A nanobody against a DUF4286 family protein

Where helices lie beside an exposed strand, a binder faces a mixed chemical problem: it has to cover nonpolar side chains, accommodate the charges among them, and replace the water on any backbone it buries. The DUF4286 family protein from Flavobacteriales bacterium presented such a site. All structures and outcomes described here came from computation, and none was measured.

Target sequence: MIVYNVSCSVDKSIIKDWLKWIIENHIPEILSCSRFIEAKIYRVVSSKENDITYAIAYKCHNIKDLHHYQANFALDLQKKHLDKFGEKVFCFRTVLEEINIKK

Starting nanobody: QVQLVESGGGPVEAGGSLRLSCAASGRTDSIYLMAWFRQAPGKEREFLSVLVWESGSTSIADSVKGRFTMSRDPAKITVYLQMNGLKPEDTAVYYCAAASNDNGDTPFRSRAYDDWGQGTQVTVSS

The predicted pose of the binder on its target:
Amino acid sequence: MIVYNVSCSVDKSIIKDWLKWIIENHIPEILSCSRFIEAKIYRVVSSKENDITYAIAYKCHNIKDLHHYQANFALDLQKKHLDKFGEKVFCFRTVLEEINIKK
Amino acid sequence: QVQLVESGGGPVEAGGSLRLSCAASGRTDSIYLMAWFRQAPGKEREFLSVLVWESGSTSIADSVKGRFTMSRDPAKITVYLQMNGLKPEDTAVYYCAAASNDNGDTPFRSRAYDDWGQGTQVTVSS
């Protein structure tokens, strides 16, 4: 399994609007055009108050499914996000492969 | 490694046009993105445009939209930056960059890119 993790640092002033848009519009659009089988959103628990960070984990079966999303859809969807929220959100992407803990 | 070589820079008068080229060689089978950035003296590198290699889809920074266009030639493994209506504030070193699919910052930032060209100087006189 592959997890495409998107960590977003979100300015306090837009958290409510960003969460609403991300959950109601952006995540559903990504799921509808891709081969991701699920998405989960997490808030990073931190003692620091200035920026709030969320992690969005998109799961797919293999690296080819991720590459299909990246080749055909990712740039346009990332542009929509940037156009709406600009410099008040910064996102970083990490590609993770699940490692079996026990067999 | 991907090796990147920019060309086509030089002096140009305000209102003029230039076409920059960036030829890629080496491990070119790993290219996901190619992009253009620029850096003016005393400033940070500025994103200009990005192209998804497989599809040819592009995104252009708002600051140059309508004046700059990015394109590719898959046969030559080359990307271009067409720059029209040049202004003195466009004076900078222009860089080509490439990234693989593995990890990354947002494709609109320099940290998303693994390989960089040496840059080509563009100087716009008023």

Numbering runs sequentially along each chain, without an antibody scheme. Edited positions belong to the binder. Each step was made on the template, the best design up to that point.

The first step changed D to I at position 105 and P to R at position 107, both in CDR3. D105 had grazed target C91 and F92, while P107 lay against target L75 and Q78. The pair was predicted to weaken binding greatly, and no reliable pose emerged. Losing proline's rigidity may have contributed, but the edits were not separated.

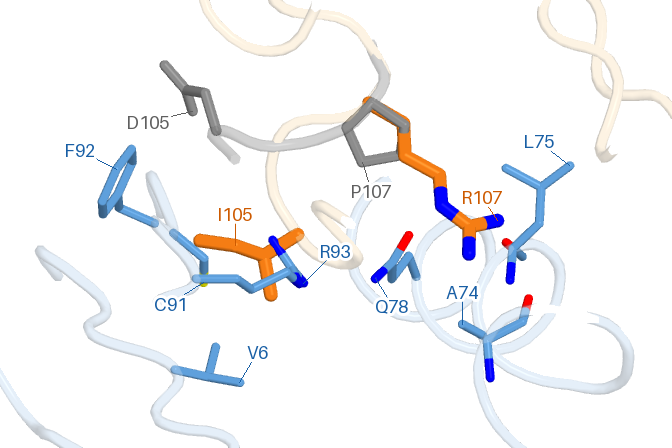
D to I at 105 and P to R at 107, laid onto the earlier pose near target L75, Q78, C91 and F92, with old side chains gray, new ones orange and target residues blue. These views use one predicted model apiece and draw its polar contacts as dashes; the text counts only contacts that most of the models share.

Next came T to E at position 106, where threonine had only brushed target C91 and R93. Predicted affinity was higher, and this became the template. E106 packed against C91, hydrogen-bonded to its backbone and formed a salt bridge with R93. The longer, acidic side chain apparently outweighed the loss of binder N103's hydrogen bond to target V95.

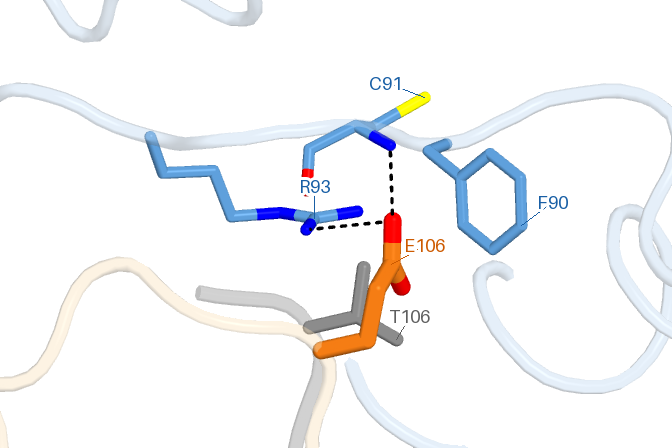
T to E at 106, with target F90, C91 and R93.

Step three combined G to Y at position 104 with F to V at position 108. G104 had shared a backbone hydrogen bond with target R93, and F108 had covered target L75, Q78, K79 and L82. The variant was predicted to bind far worse and had no trustworthy pose. Crowding at the strand or lost helix coverage could have been responsible.

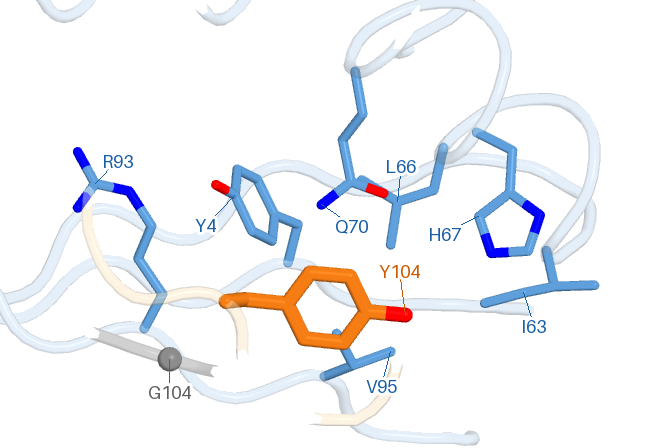
G to Y at 104, with target L66, Q70, R93 and V95.

The fourth step made N to F at position 103, E to H at position 106 and F to A at position 108. N103 had no steady partner, E106 held target C91 and R93, and F108 covered the helix. These edits were expected to reduce affinity sharply. No dependable pose was found, perhaps because an acid and a large ring disappeared together.

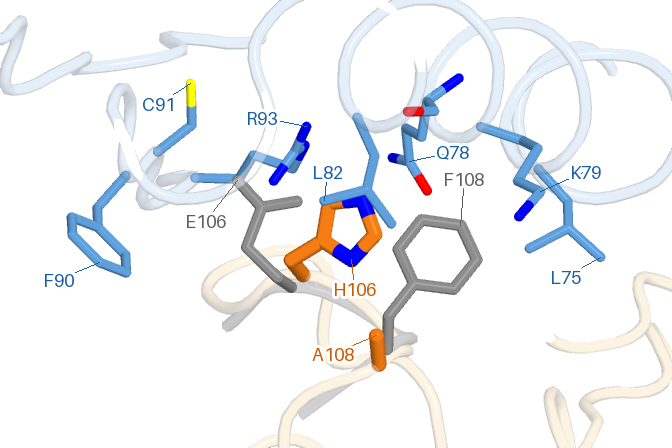
E to H at 106 and F to A at 108, laid onto the earlier pose by target L75, L82 and R93.

Step five brought Y to F at position 32, V to P at position 52 and F to S at position 108. In CDR1, Y32 had packed against target Q70 and hydrogen-bonded to its backbone; V52 in CDR2 touched target A71 and L75, the latter shared with F108. Predicted affinity fell steeply. With all three loops altered and the pose uncertain, the cause remained open.

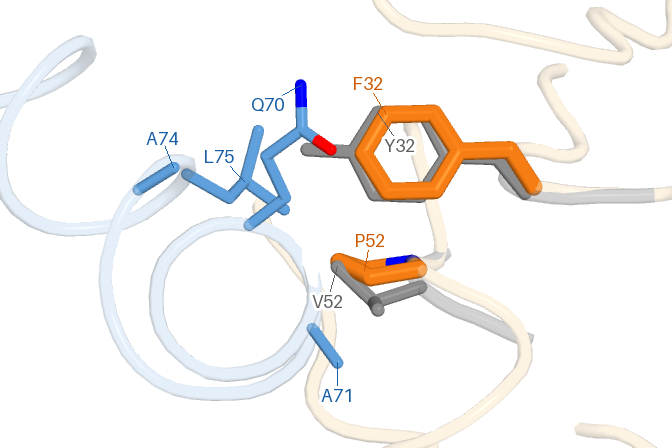
Y to F at 32 and V to P at 52, laid onto the earlier pose by target Q70, A71 and L75.

In step six, S to K at position 57 accompanied E to H at position 106 and F to M at position 108. S57 had skimmed target L75, while the other two engaged the strand and helix. The set was predicted to destabilize the complex severely, leaving no convincing pose. Flexible methionine may have been a poor substitute for a flat ring.

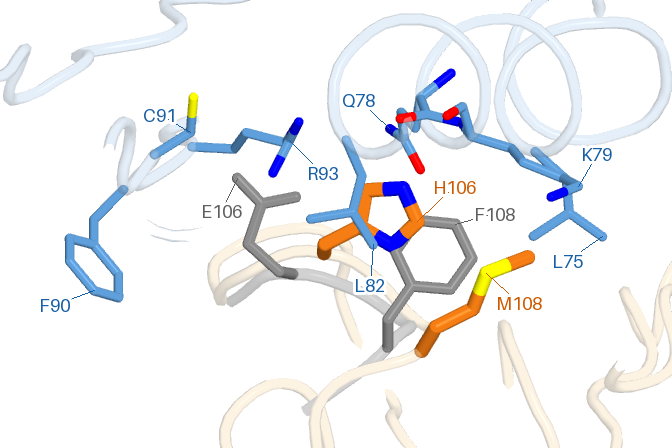
E to H at 106 and F to M at 108, with target Q78, L82, C91 and R93.

The seventh step was Y to F at position 32 alone, removing the hydroxyl from the ring against target Q70. It was predicted to bind much worse, without a settled pose. This template seemed to depend on the hydrogen bond to Q70's backbone.

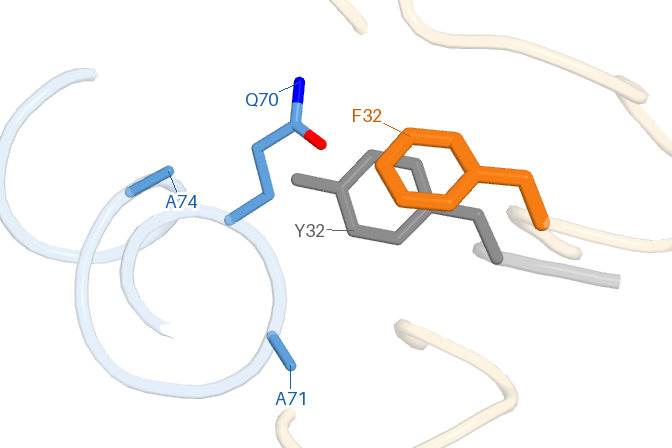
Y to F at 32, with target Q70, A71 and A74.

Step eight isolated E to H at position 106, replacing the partner of target C91 and R93. Predicted affinity was lower. H106 packed against target Q78, H81 and L82 and hydrogen-bonded to R93, and binder R109 gained a salt bridge with target E87. However, the salt bridge to R93 vanished, as did the hydrogen bonds from binder Y32 and N101 to target Q70. The new contacts apparently did not repay those losses.

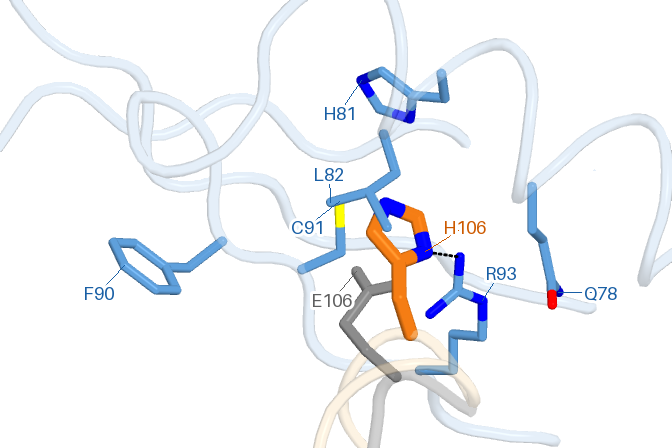
E to H at 106, with target Q78, H81, L82 and R93.

The ninth step joined Y to N at position 32, E to Q at position 106 and F to Y at position 108, whose old residues touched target Q70, the strand and the helix, respectively. A large drop in affinity was predicted, and the binder could not be placed reliably. Losing a ring, losing a charge or adding a hydroxyl might each have mattered.

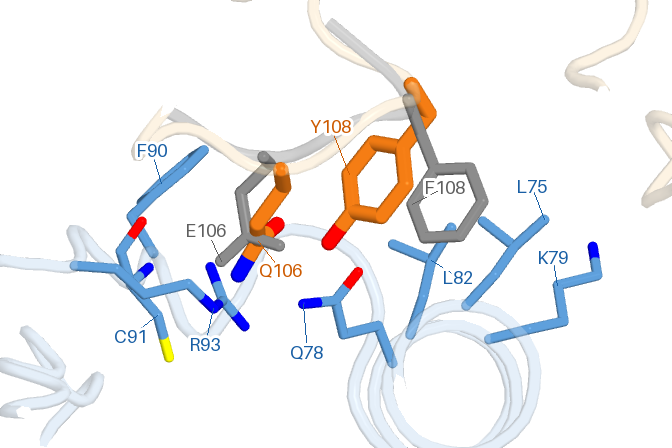
F to Y at 108 and E to Q at 106, laid onto the earlier pose by target K79, L82 and R93.

Step ten paired S to K at position 59 with F to H at position 108. Both old residues had rested on target L75. The edits were expected to reduce affinity greatly and gave no credible pose. Lysine may have been repelled by target K79, and histidine offered the leucines a more polar ring.

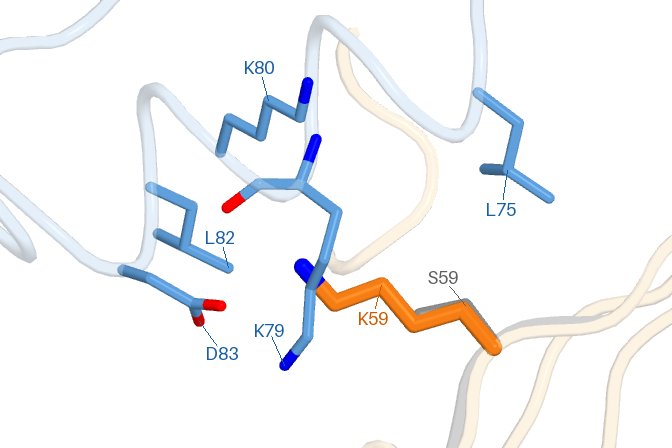
S to K at 59, laid onto the earlier pose by target L75, K79 and D83.

Step eleven made Y to F at position 32, S to K at position 57 and R to Y at position 109. Y32 had held target Q70, whereas S57 and R109 lightly touched target L75 and F90, respectively. The combination was predicted to strengthen binding and became the template. K57 packed against target N72 and formed a salt bridge with D76, Y109 lay on F90, and F32 stayed against Q70. Binder D102 also gained a salt bridge with target R93, although E106 lost its hydrogen bond to C91. The new contacts plausibly compensated for the missing hydroxyl at 32, so an edit that was costly alone was tolerated in company.

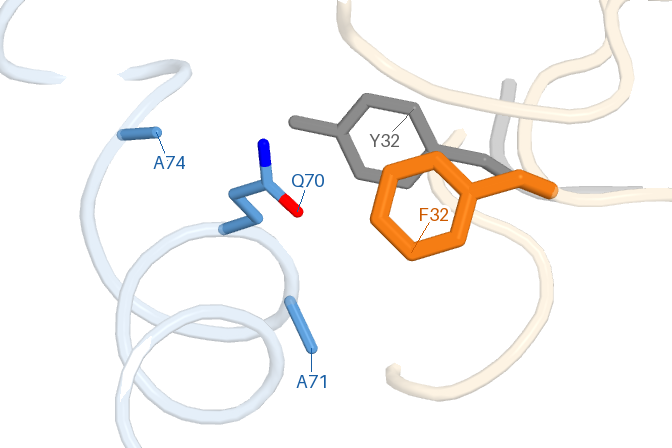
Y to F at 32, beside target Q70, A71 and A74.

The twelfth step was simply F to A at position 108, the residue spanning target L75, Q78, K79 and L82. Predicted affinity was far lower, and no firm pose remained. This isolated edit suggested that the ring was an anchor whose surface a methyl group could not replace.

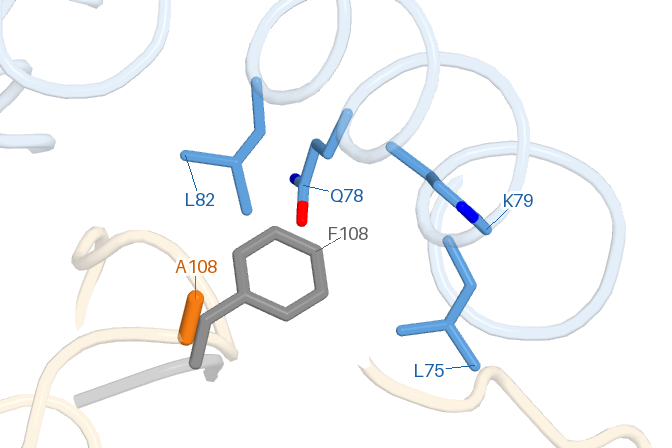
F to A at 108, with target L75, Q78, K79 and L82.

Step thirteen combined G to S at position 104, whose backbone bonded to target R93, with E to Q at position 106, which packed against C91 and R93. The variant was predicted to bind much worse. S104 kept a backbone hydrogen bond, but Q106 touched only R93, and binder D102 lost its salt bridge there. Weaker charge pairing around R93 was a possible cause.

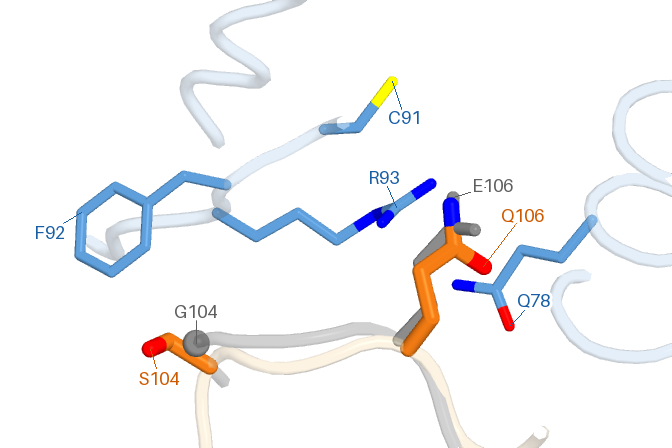
G to S at 104 and E to Q at 106, with target C91, F92 and R93.

In step fourteen, K to R at position 57 accompanied G to S at position 104; the old residues had engaged target N72 and D76, and R93, respectively. Together they were predicted to destabilize the complex markedly. R57 preserved lysine's contacts, whereas S104 had no steady partner and binder D102 and D105 lost bonds to R93. This pointed toward the serine, without proving it responsible.

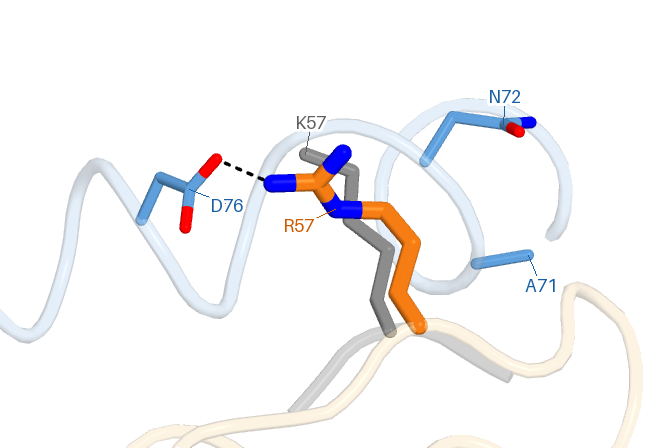
K to R at 57, with target A71, N72 and D76.

Step fifteen introduced S to L at position 59 and D to I at position 102. S59 had touched target L75, and D102 had contacted target Q70 and R93. The pair was expected to enhance affinity and was carried forward. L59 reached both L75 and K79, while I102 packed against target V95. Binder E106 regained its salt bridge with R93, and N103 its hydrogen bond to V95. Added nonpolar packing probably helped, with glutamate taking over the charge pairing.

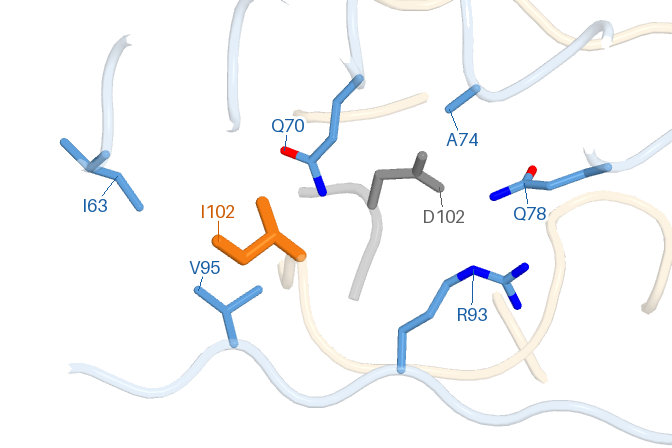
D to I at 102, with target Q70, R93 and V95.

The sixteenth step made S to K at position 55, G to S at position 104 and Y to H at position 109. S55 had hydrogen-bonded to the backbone of target A71, G104 to that of R93, and Y109 had packed against F90. Predicted affinity dropped sharply. S104 kept its bond and touched target F92, but K55 merely grazed A71 and N72, H109 had no steady contact, and binder N103 released V95. Several losses probably added up.

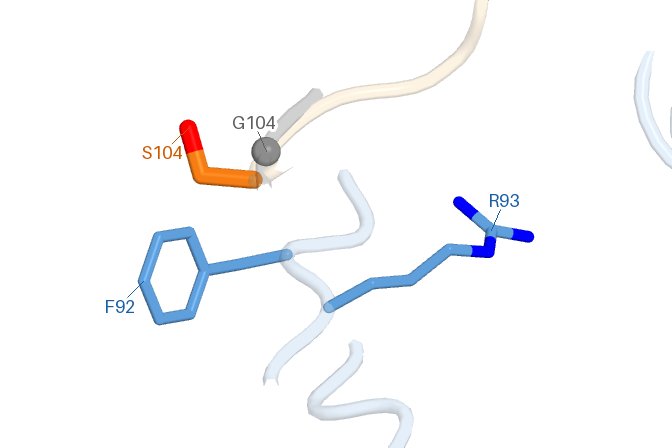
G to S at 104, with target F92 and R93.

Step seventeen paired G to R at position 104, opposite target R93, with F to Y at position 108, which lay on target Q78, K79 and L82. This was predicted to weaken binding severely, and the pose was unresolved. Placing one arginine beside another, or a hydroxyl on the anchoring ring, could have been costly.

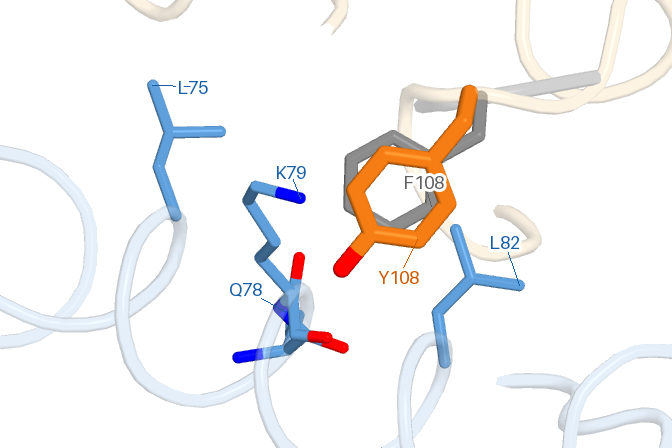
F to Y at 108, with target L75, Q78, K79 and L82.

Step eighteen changed I to S at position 102 and G to F at position 104, the partners of target V95 and R93. The design was predicted to bind far worse. S102 had no steady contact, and F104 packed against target L66, Q70 and V95 without the backbone bond to R93. Binder V52 and S55 lost hold of L75 and A71, suggesting that the binder had shifted.

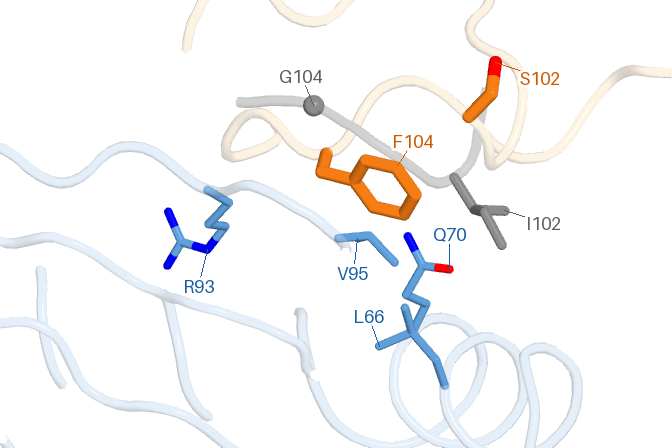
G to F at 104 and I to S at 102, with the old binder laid onto the new pose by target L66, Q70, R93 and V95.

The best design was the template from step fifteen, carrying F32, K57, L59, I102, E106 and Y109. It had a confidently modelled interface and was predicted to bind far better than the starting nanobody.

Final sequence: QVQLVESGGGPVEAGGSLRLSCAASGRTDSIFLMAWFRQAPGKEREFLSVLVWESGKTLIADSVKGRFTMSRDPAKITVYLQMNGLKPEDTAVYYCAAASNINGDEPFYSRAYDDWGQGTQVTVSS

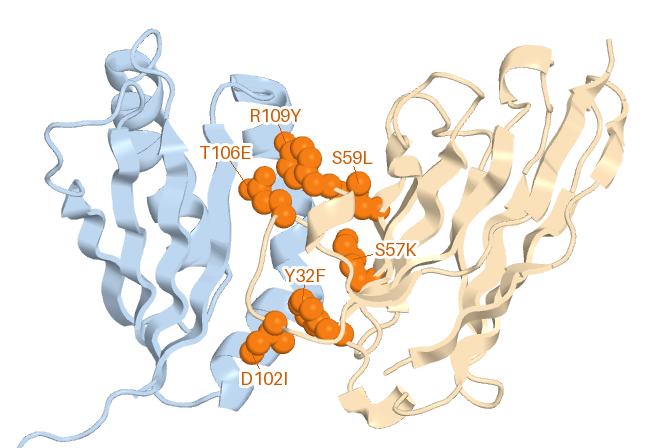
The whole final complex, with the target pale blue, the binder pale orange and side chains that differ from the start as orange spheres.

On the helical side, the predictions favored phenylalanine at binder position 108 against target Q78, K79 and L82, with V50, V52, L59 and P107 around target L75. Binder S55 bonded to the backbone of target A71, and binder K57 and D62 paired with target D76 and K79. Along the strand, they favored glycine at 104 for backbone pairing with target R93, an acid at 106 for its charge, a nonpolar residue at 102 against target V95 and an aromatic ring at 109 against target F90. Those at 57, 59, 102 and 109 were supported only in combination.

The predictions argued against replacing F108, G104 or E106, since every variant that did so fared worse, although only alanine at 108 and histidine at 106 were examined alone. They also favored keeping a ring at 32 against target Q70, and giving up its hydroxyl only alongside new contacts elsewhere.